Substitutions in a nanobody against a ferritin/DPS domain protein

The target is a ferritin/DPS protein domain-containing protein from Planctomycetota.

Target sequence: MEDVCELLNDLLVIENRSLPMYLASARPWSGPEGAAAQAELSKIAVDQRRIVDILGGLIVSRGGMVDMGEFPMEFTDLHDLSVSFVLPQIIRRQRSDIVNIQRIAEQLSSDVACRSIAEEALGSAKGHLELLEELASARTVA

Starting nanobody, numbered sequentially along the chain: QVQLQESGGGLVQPGGSLRLSCAASGTTSLSPEMGWYRQAPGKERELVASIYRSGIADYAESVEGRFTISRDNVKNTLYLQMNSLKPEDTAMYYCRDLFRGSWGQGTQVTVSS

This is the structural model for those sequences.
Amino acid sequence: MEDVCELLNDLLVIENRSLPMYLASARPWSGPEGAAAQAELSKIAVDQRRIVDILGGLIVSRGGMVDMGEFPMEFTDLHDLSVSFVLPQIIRRQRSDIVNIQRIAEQLSSDVACRSIAEEALGSAKGHLELLEELASARTVA
Amino acid sequence: QVQLQESGGGLVQPGGSLRLSCAASGTTSLSPEMGWYRQAPGKERELVASIYRSGIADYAESVEGRFTISRDNVKNTLYLQMNSLKPEDTAMYYCRDLFRGSWGQGTQVTVSS
């Protein structure tokens, strides 16, 4: 039997402990060459934090306990790496996250509000992927 | 410190089945995302499947439909049911705690006629 709150907490962890959330906070690229990438990751993180807030409210309203998670340890390995090296890894992780978000949304069929936020998260993640791919393409031209 | 110990590997004929287990110690709970990886001789280590606490799982294209990842959050144990095994599934299989970055030592799976 699937637990709506377990699904919502998995979605919350995906959003709250994503690479964009980590990199927006950690700011591994000091200086101008990373500024554009840093700015775009910050915009993605704002979107993800909004969804996290909504998920937290939904979990509590359904009688669950919010589990914010922790960032994966491997993200700390990215601190001294260039933007051009890290961007493909962000994109790869984003594609995986999209698959998982889609599957969570599909399993929330009986709860309209929870399904709706999961579908919003899915659409947002797809838009973020396009932005990241555009960013990566622009850097290889430069 | 999390310690991961795989078991259940072995030699099996094509078309056969195996069930791998990974027991975690040094933690009160498995991390939100756990996974199985494999590495064949001379090849890169690749993700086979991953799973979240709720049971939401993702699979490599090469194993989808044949392998099933599962987890027991009470026993802190991760499983991989491997059906319809093929010679190309021959590899060392590793359990990984994707959030903590821990790896098991691996268990060998060999599929040969």
């Amino acid at each position: 039997m699937e637990d709506v709150c377990e699904l919502l907490n998995d979605l919350l962890v995906i959003e709250n402990r994503s690479l964009p959330m980590y990199l927006a906070s950690a700011r591994p690229w000091s200086g101008p060459e990373g500024a554009a990438a840093q700015a775009e990751l910050s915009k993605i993180a704002v979107d993800q934090r909004r969804i996290v807030d909504i998920l937290g409210g939904l979990i509590v309203s359904r009688g669950g306990m919010v589990d914010m998670g922790e960032f994966p340890m491997e993200f700390t390995d990215l601190h001294d790496l260039s933007v051009s090296f890290v961007l493909p890894q962000i994109i790869r992780r984003q594609r995986s996250d999209i698959v998982n978000i889609q599957r969570i949304a599909e399993q929330l069929s009986s709860d309209v509000a929870c399904r709706s936020i999961a579908e919003e998260a899915l659409g947002s993640a797809k838009g973020h992927l396009e932005l990241l791919e555009e960013l990566a393409s622009a850097r290889t031209v430069a | 410190q999390v310690q991961l110990q795989e078991s259940g590997g072995g030699l099996v004929q094509p078309g056969g089945s195996l069930r791998l287990s990974c027991a975690a110690s040094g933690t009160t709970s498995l991390s939100p995302e756990m996974g199985w990886y494999r590495q064949a001789p001379g090849k890169e280590r690749e993700l086979v499947a991953s799973i979240y606490r709720s049971g939401i799982a993702d699979y490599a294209e090469s194993v989808e439909g044949r392998f099933t990842i599962s987890r027991d959050n009470v026993k802190n144990t991760l499983y991989l049911q491997m059906n319809s095994l093929k010679p190309e599934d021959t590899a060392m299989y590793y359990c990984r705690d994707l959030f903590r970055g821990s790896w098991g030592q691996g268990t060998q799976v060999t599929v040969s006629s």

All structures and binding changes described here are computational predictions, not experimental observations.

Mutant 1. Ser54→Arg + Phe99→Tyr is made in the starting nanobody, the first parent. Ser54, in CDR2, hydrogen-bonds to target Asp10 and rests against Glu6 and Leu7. Phe99, in CDR3, lies against target Val13, Glu70 and Pro72 and shares a backbone hydrogen bond with Met73. The mutant ranks far worse and is dropped. It has no reliable placement on the target. Either enlarged side chain could crowd its site, but their effects cannot be separated.

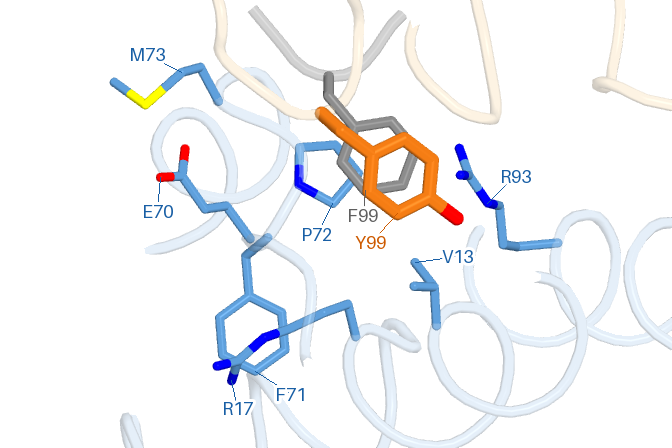
Phe99→Tyr, with the old side chain in gray, the new one in orange and target residues, including Val13, Glu70, Pro72 and Met73, in blue. Dashes in these pictures mark polar contacts in a single prediction; a bond that most other predictions lack is treated as absent in the text.

Mutant 2. Gly101→Asp adds a carboxylate at a CDR3 position that only grazes target Met73. Computed binding goes down sharply, and the parent stays. No dependable complex emerges, though repulsion is a plausible cause, since this target loop carries Glu70 and leads into Glu74.

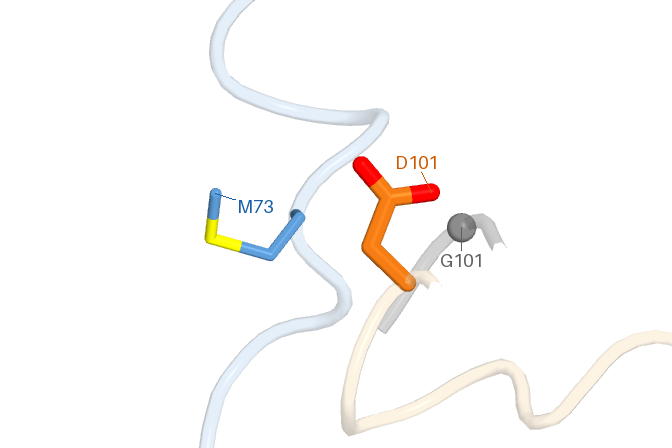
Gly101→Asp beside target Met73.

Mutant 3. Ser54→Glu replaces the small hydroxyl residue that hydrogen-bonds to target Asp10. The predicted loss is large, so serine stays. The binding mode becomes uncertain, probably because glutamate brings extra length and a negative charge up against target Glu6 and Asp10.

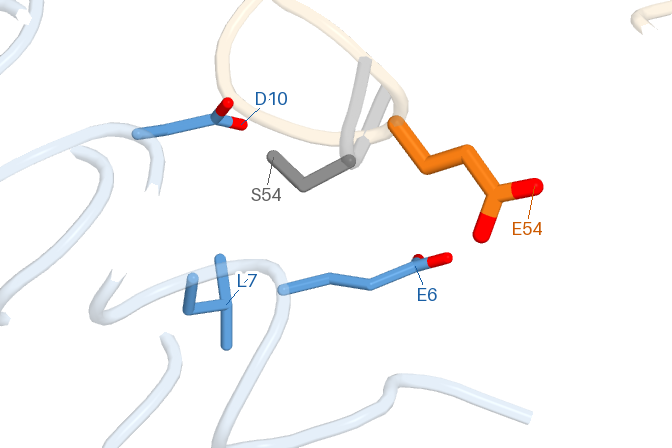
Ser54→Glu, overlaid on the parent's pose, with target Glu6, Leu7 and Asp10.

Mutant 4. Ile56→Tyr changes a CDR2 residue nestled among the target's helical residues Leu7, Asn100, Arg103, Ile104 and Gln107. It is predicted to diminish binding greatly and is discarded. The nanobody cannot be placed with confidence, which suggests that a site suited to isoleucine cannot take a long, flat ring.

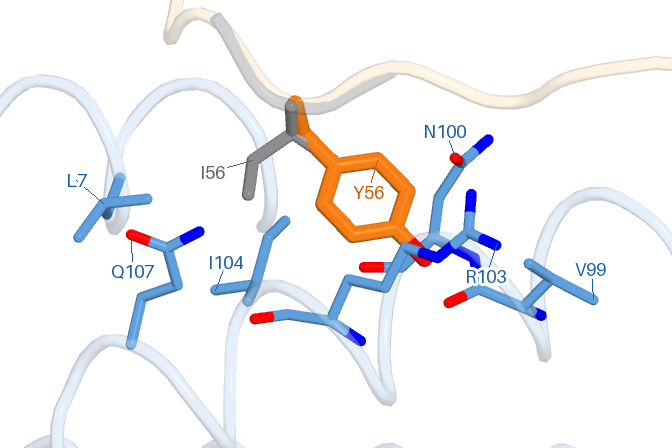
Ile56→Tyr, overlaid on the parent's pose, among target Leu7, Asn100, Arg103, Ile104 and Gln107.

Mutant 5. Asp58→Ile exchanges a CDR2 acid, salt-bridged to target Arg103, for a branched hydrocarbon. The mutant ranks better and becomes the parent. Ile58 lies against target Ser96, Val99 and Asn100, and the binder's Arg53 gains a salt bridge to target Asp10. Covering this helix face seems worth more than the old ion pair, perhaps because exposed charges are already well satisfied by water.

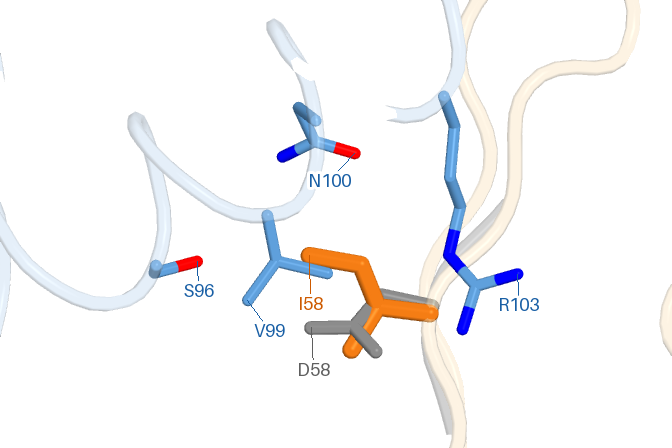
Asp58→Ile with target Ser96, Val99, Asn100 and Arg103.

Mutant 6. Ile56→Leu + Ile58→Asp reshapes the side chain next to target Leu7 and Ile104 and restores the acid where isoleucine covers target Val99. The predicted effect is strongly negative, and both isoleucines remain. No convincing pose is found. Undoing the previous gain probably costs something, and leucine's different branching may add to the loss.

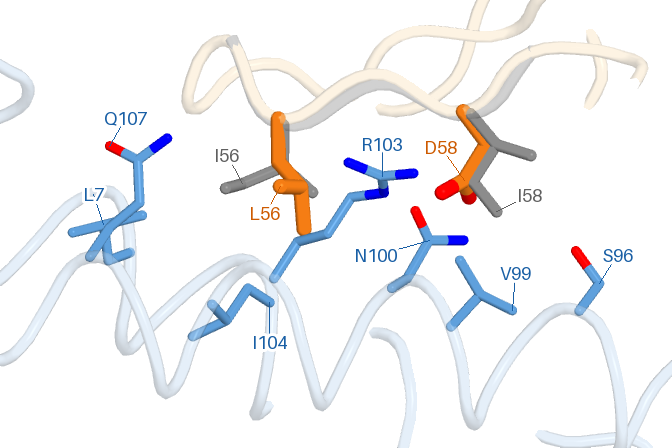
Ile56→Leu + Ile58→Asp, overlaid on the parent's pose, with target Leu7, Ser96, Val99, Arg103 and Ile104.

Mutant 7. Ile58→Tyr puts an aromatic ring where isoleucine meets target Ser96, Val99 and Asn100. Computed binding goes up, and Tyr58 is carried forward. It contacts target Ser96 and Val99 but no longer Asn100, so the contacts alone do not explain the gain. A broad ring may cover the helix surface better, consistent with both uncharged residues outranking aspartate here.

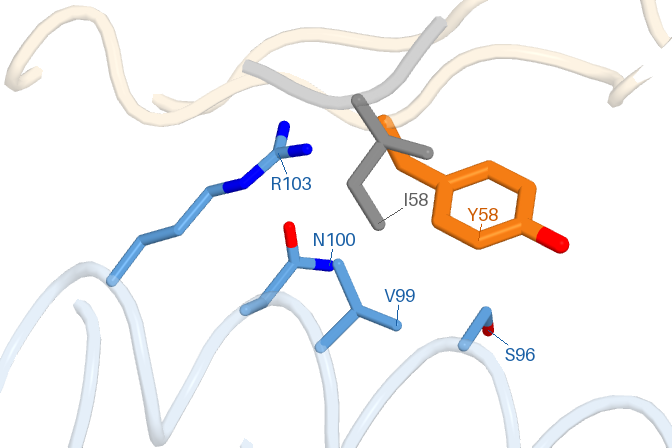
Ile58→Tyr with target Ser96, Val99, Asn100 and Arg103.

Mutant 8. Arg100→Pro alters a CDR3 residue in only marginal contact with target Met73. The result is a large predicted loss, and arginine is kept. Pro100 sits against target Met73 and forms a backbone hydrogen bond with it, while the binder's Phe99 loses its own bond to that residue. Proline's rigid ring may shift the loop into a less favorable alignment, so a new contact need not be a net gain.

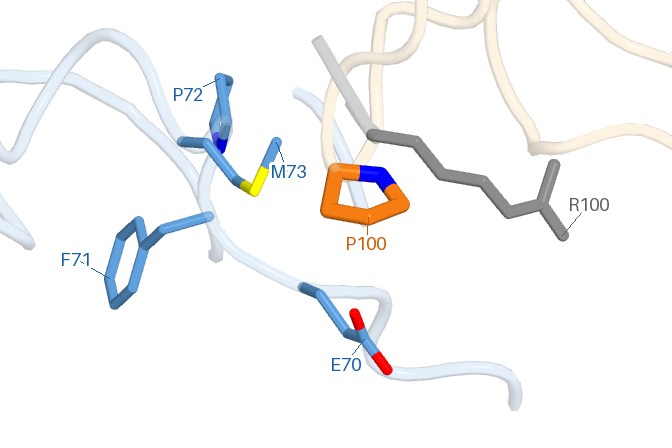
Arg100→Pro beside target Glu70, Phe71, Pro72 and Met73.

Mutant 9. Tyr52→Leu replaces a CDR2 ring that touches target Asp10, Ile14 and Asn100. This mutant ranks worse, leaving the parent in place. Leucine still reaches target Asp10 and Asn100 but misses Ile14, and losing that nonpolar contact is the likely cost of the shorter side chain.

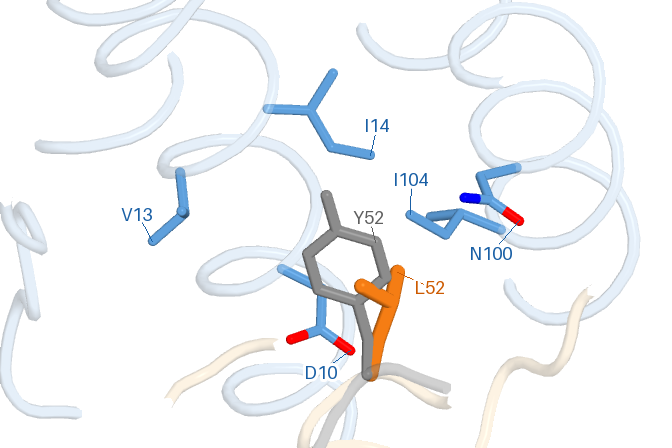
Tyr52→Leu with target Asp10, Val13, Ile14, Asn100 and Ile104.

Mutant 10. Tyr52→Ser + Ala57→Tyr shrinks the residue on target Ile14 and enlarges a CDR2 residue whose backbone hydrogen-bonds to target Arg103. Computed binding falls steeply, and neither is adopted. The complex is too uncertain to read contacts from. Serine probably gives up even more packing than leucine does, though the bulk at 57 may also interfere.

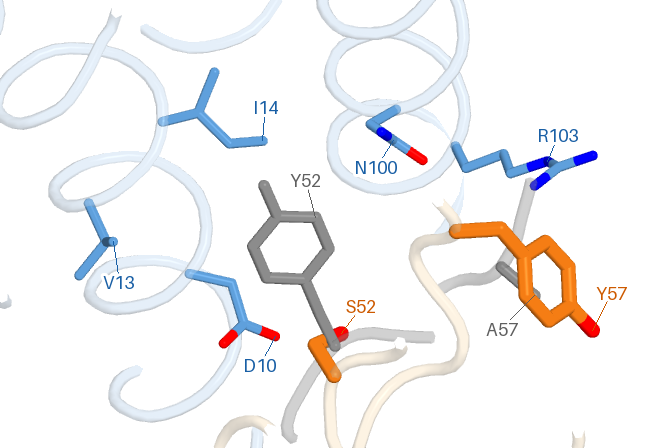
Tyr52→Ser + Ala57→Tyr with target Asp10, Ile14, Asn100 and Arg103.

Mutant 11. Ala57→Leu + Tyr59→His changes two CDR2 neighbors of target Arg103: Ala57 bonds to it through the backbone, while Tyr59 only brushes it. The pair ranks far worse and is set aside. No trustworthy pose results. Leucine could make the same backbone bond in principle, so its bulk, or the loss of support from Tyr59, may be disturbing the local shape.

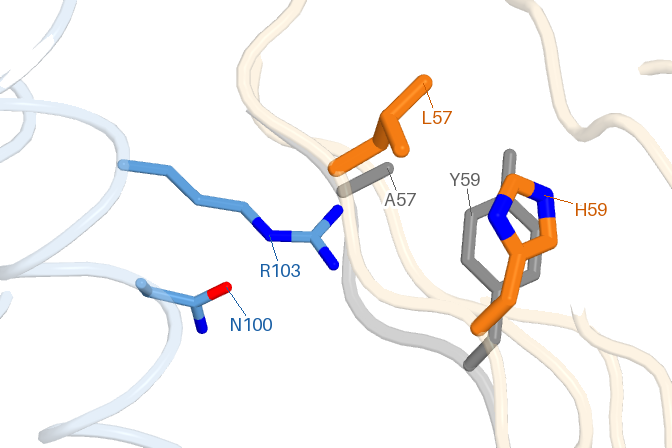
Ala57→Leu + Tyr59→His near target Asn100 and Arg103.

Mutant 12. Tyr58→Asp + Phe99→Arg puts charges in place of two rings, one on target Ser96 and Val99, the other on target Val13, Glu70 and Pro72. The predicted effect is heavily negative, so both rings stay. The nanobody has no well-defined position. Aspartate is already the least favored residue tried at 58, and arginine may be a poor match for the nonpolar surface under Phe99.

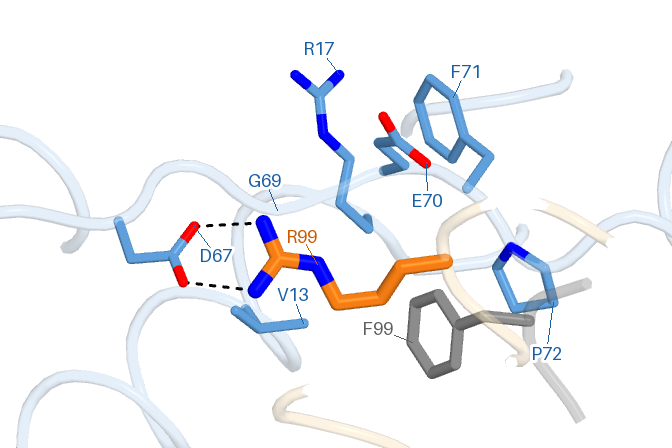
Phe99→Arg with target Val13, Arg17, Asp67, Glu70 and Pro72.

Mutant 13. Arg96→Lys + Leu98→Pro modifies CDR3, where Arg96 forms a salt bridge with target Glu74 and Leu98 scarcely reaches target Pro72. The pair is predicted to boost binding, and both enter the parent. Lys96 keeps the salt bridge, while Pro98 rests on target Glu74 and makes a backbone hydrogen bond with Met73. Unlike in mutant 8, the binder's Phe99 keeps its own bond. Proline may hold the loop in a suitable shape, but neither substitution is tested alone.

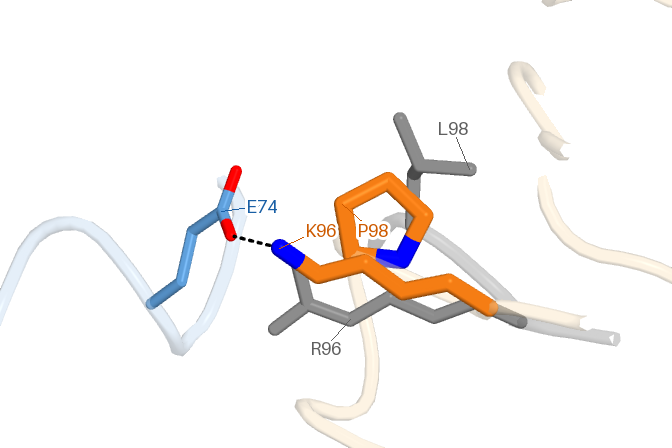
Arg96→Lys + Leu98→Pro beside target Glu74.

Mutant 14. Tyr52→Met + Ser54→Asn changes two residues in contact with target Asp10. In this parent, Tyr52 also touches target Ile14 and Asn100 and hydrogen-bonds to Arg93. A large predicted loss follows, and the parent is retained. No reliable binding mode is found. Methionine lacks the tyrosine's ring and hydroxyl, and asparagine may be too large for the serine's site; either could be responsible.

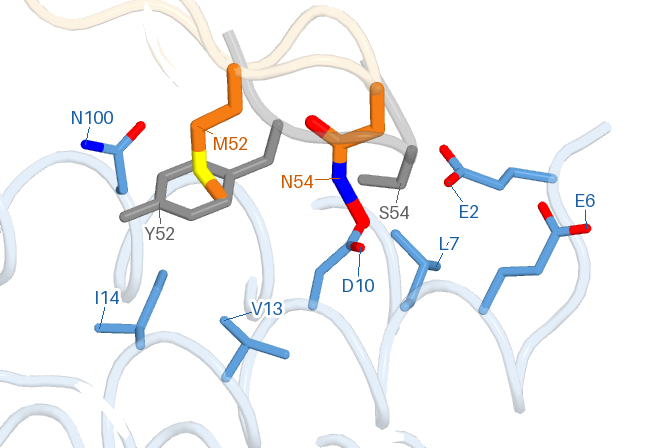
Tyr52→Met + Ser54→Asn with target Glu6, Leu7, Asp10, Ile14 and Asn100.

Mutant 15. Ile56→Leu + Ala57→Ile alters the side chain lodged by target Leu7 and Ile104, along with its neighbor, which is backbone-bonded to target Arg103. The mutant ranks far worse and is not kept. Its placement is uncertain. Both substitutions preserve nonpolar character, so shape is the likelier problem, whether the shifted branch at 56 or the added bulk at 57.

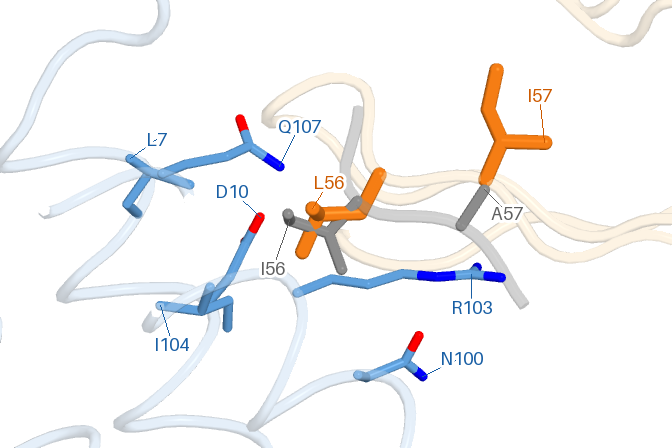
Ile56→Leu + Ala57→Ile among target Leu7, Asn100, Arg103, Ile104 and Gln107.

Mutant 16. Gly101→Leu adds a nonpolar side chain where glycine lightly touches target Met73. Computed binding is essentially unchanged, and the parent keeps glycine. Leu101 reaches target Glu74 without evident benefit. There is apparently room here, which suggests that aspartate's loss in mutant 2 reflects charge more than size.

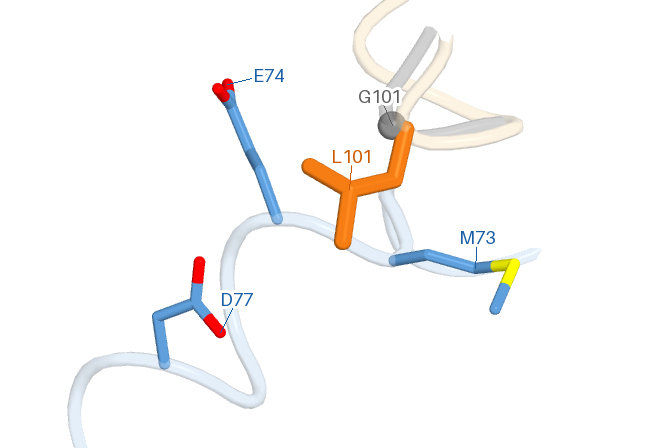
Gly101→Leu with target Met73, Glu74 and Asp77.

Mutant 17. Ser54→Ile + Gly101→Gln replaces the serine bonded to target Asp10 and the glycine at the edge of target Met73. The combination is predicted to diminish binding severely and is dropped. It yields no credible pose. Since position 101 tolerates leucine, suspicion falls on isoleucine, which adds bulk and removes the hydroxyl at 54, although glutamine's share is unknown.

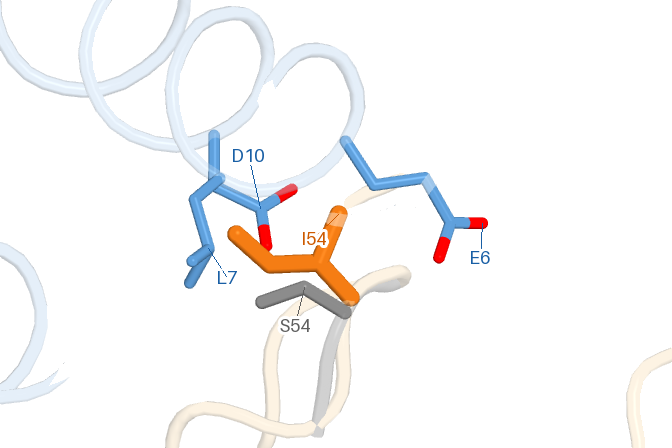
Ser54→Ile, overlaid on the parent's pose, with target Glu6, Leu7 and Asp10.

The best design is mutant 13, which carries Asp58→Tyr + Arg96→Lys + Leu98→Pro relative to the start. It ranks far better than the starting nanobody, and its interface is predicted with confidence.

Final sequence: QVQLQESGGGLVQPGGSLRLSCAASGTTSLSPEMGWYRQAPGKERELVASIYRSGIAYYAESVEGRFTISRDNVKNTLYLQMNSLKPEDTAMYYCKDPFRGSWGQGTQVTVSS

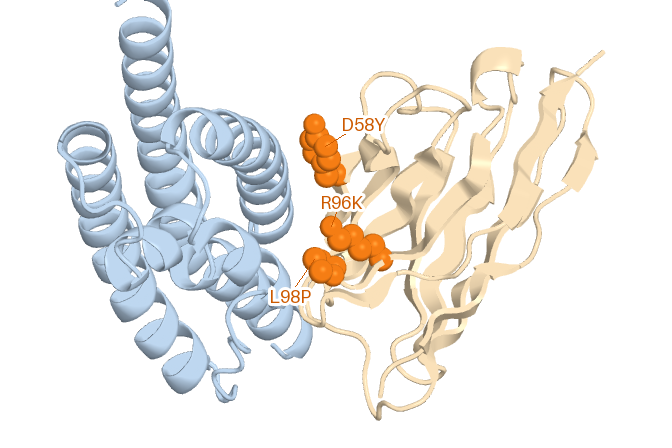
The final complex, with the target in pale blue, the nanobody in pale orange and the side chains that differ from the start as orange spheres.

Against this target, the predictions favor a CDR2 closely fitted to the helices. Binder position 54 suits a small hydrogen-bonding serine at target Asp10, and 56 a branched isoleucine by target Leu7 and Ile104. Position 52 favors a tyrosine that reaches target Ile14 and Arg93. At 58, an uncharged side chain on target Ser96 and Val99 outranks a salt bridge, with tyrosine the best of those tried. Alanine is the safe choice at 57, although larger residues appear there only in paired substitutions.

In CDR3, the favored design has Phe99 on target Val13 and Pro72, a positive charge at 96 facing target Glu74, and backbone hydrogen bonds from Pro98 and Phe99 to target Met73. The binder's Pro32 also touches target Val13, and its Glu33, Arg53 and Glu64 form salt bridges with target Arg93, Asp67 and Arg103, respectively, but the importance of these contacts is untested.

The predictions argue against larger or charged residues at binder position 54, a bulky ring at 56, shorter side chains at 52, aspartate at 58 or 101, and a proline at 100 that displaces the backbone bond of Phe99.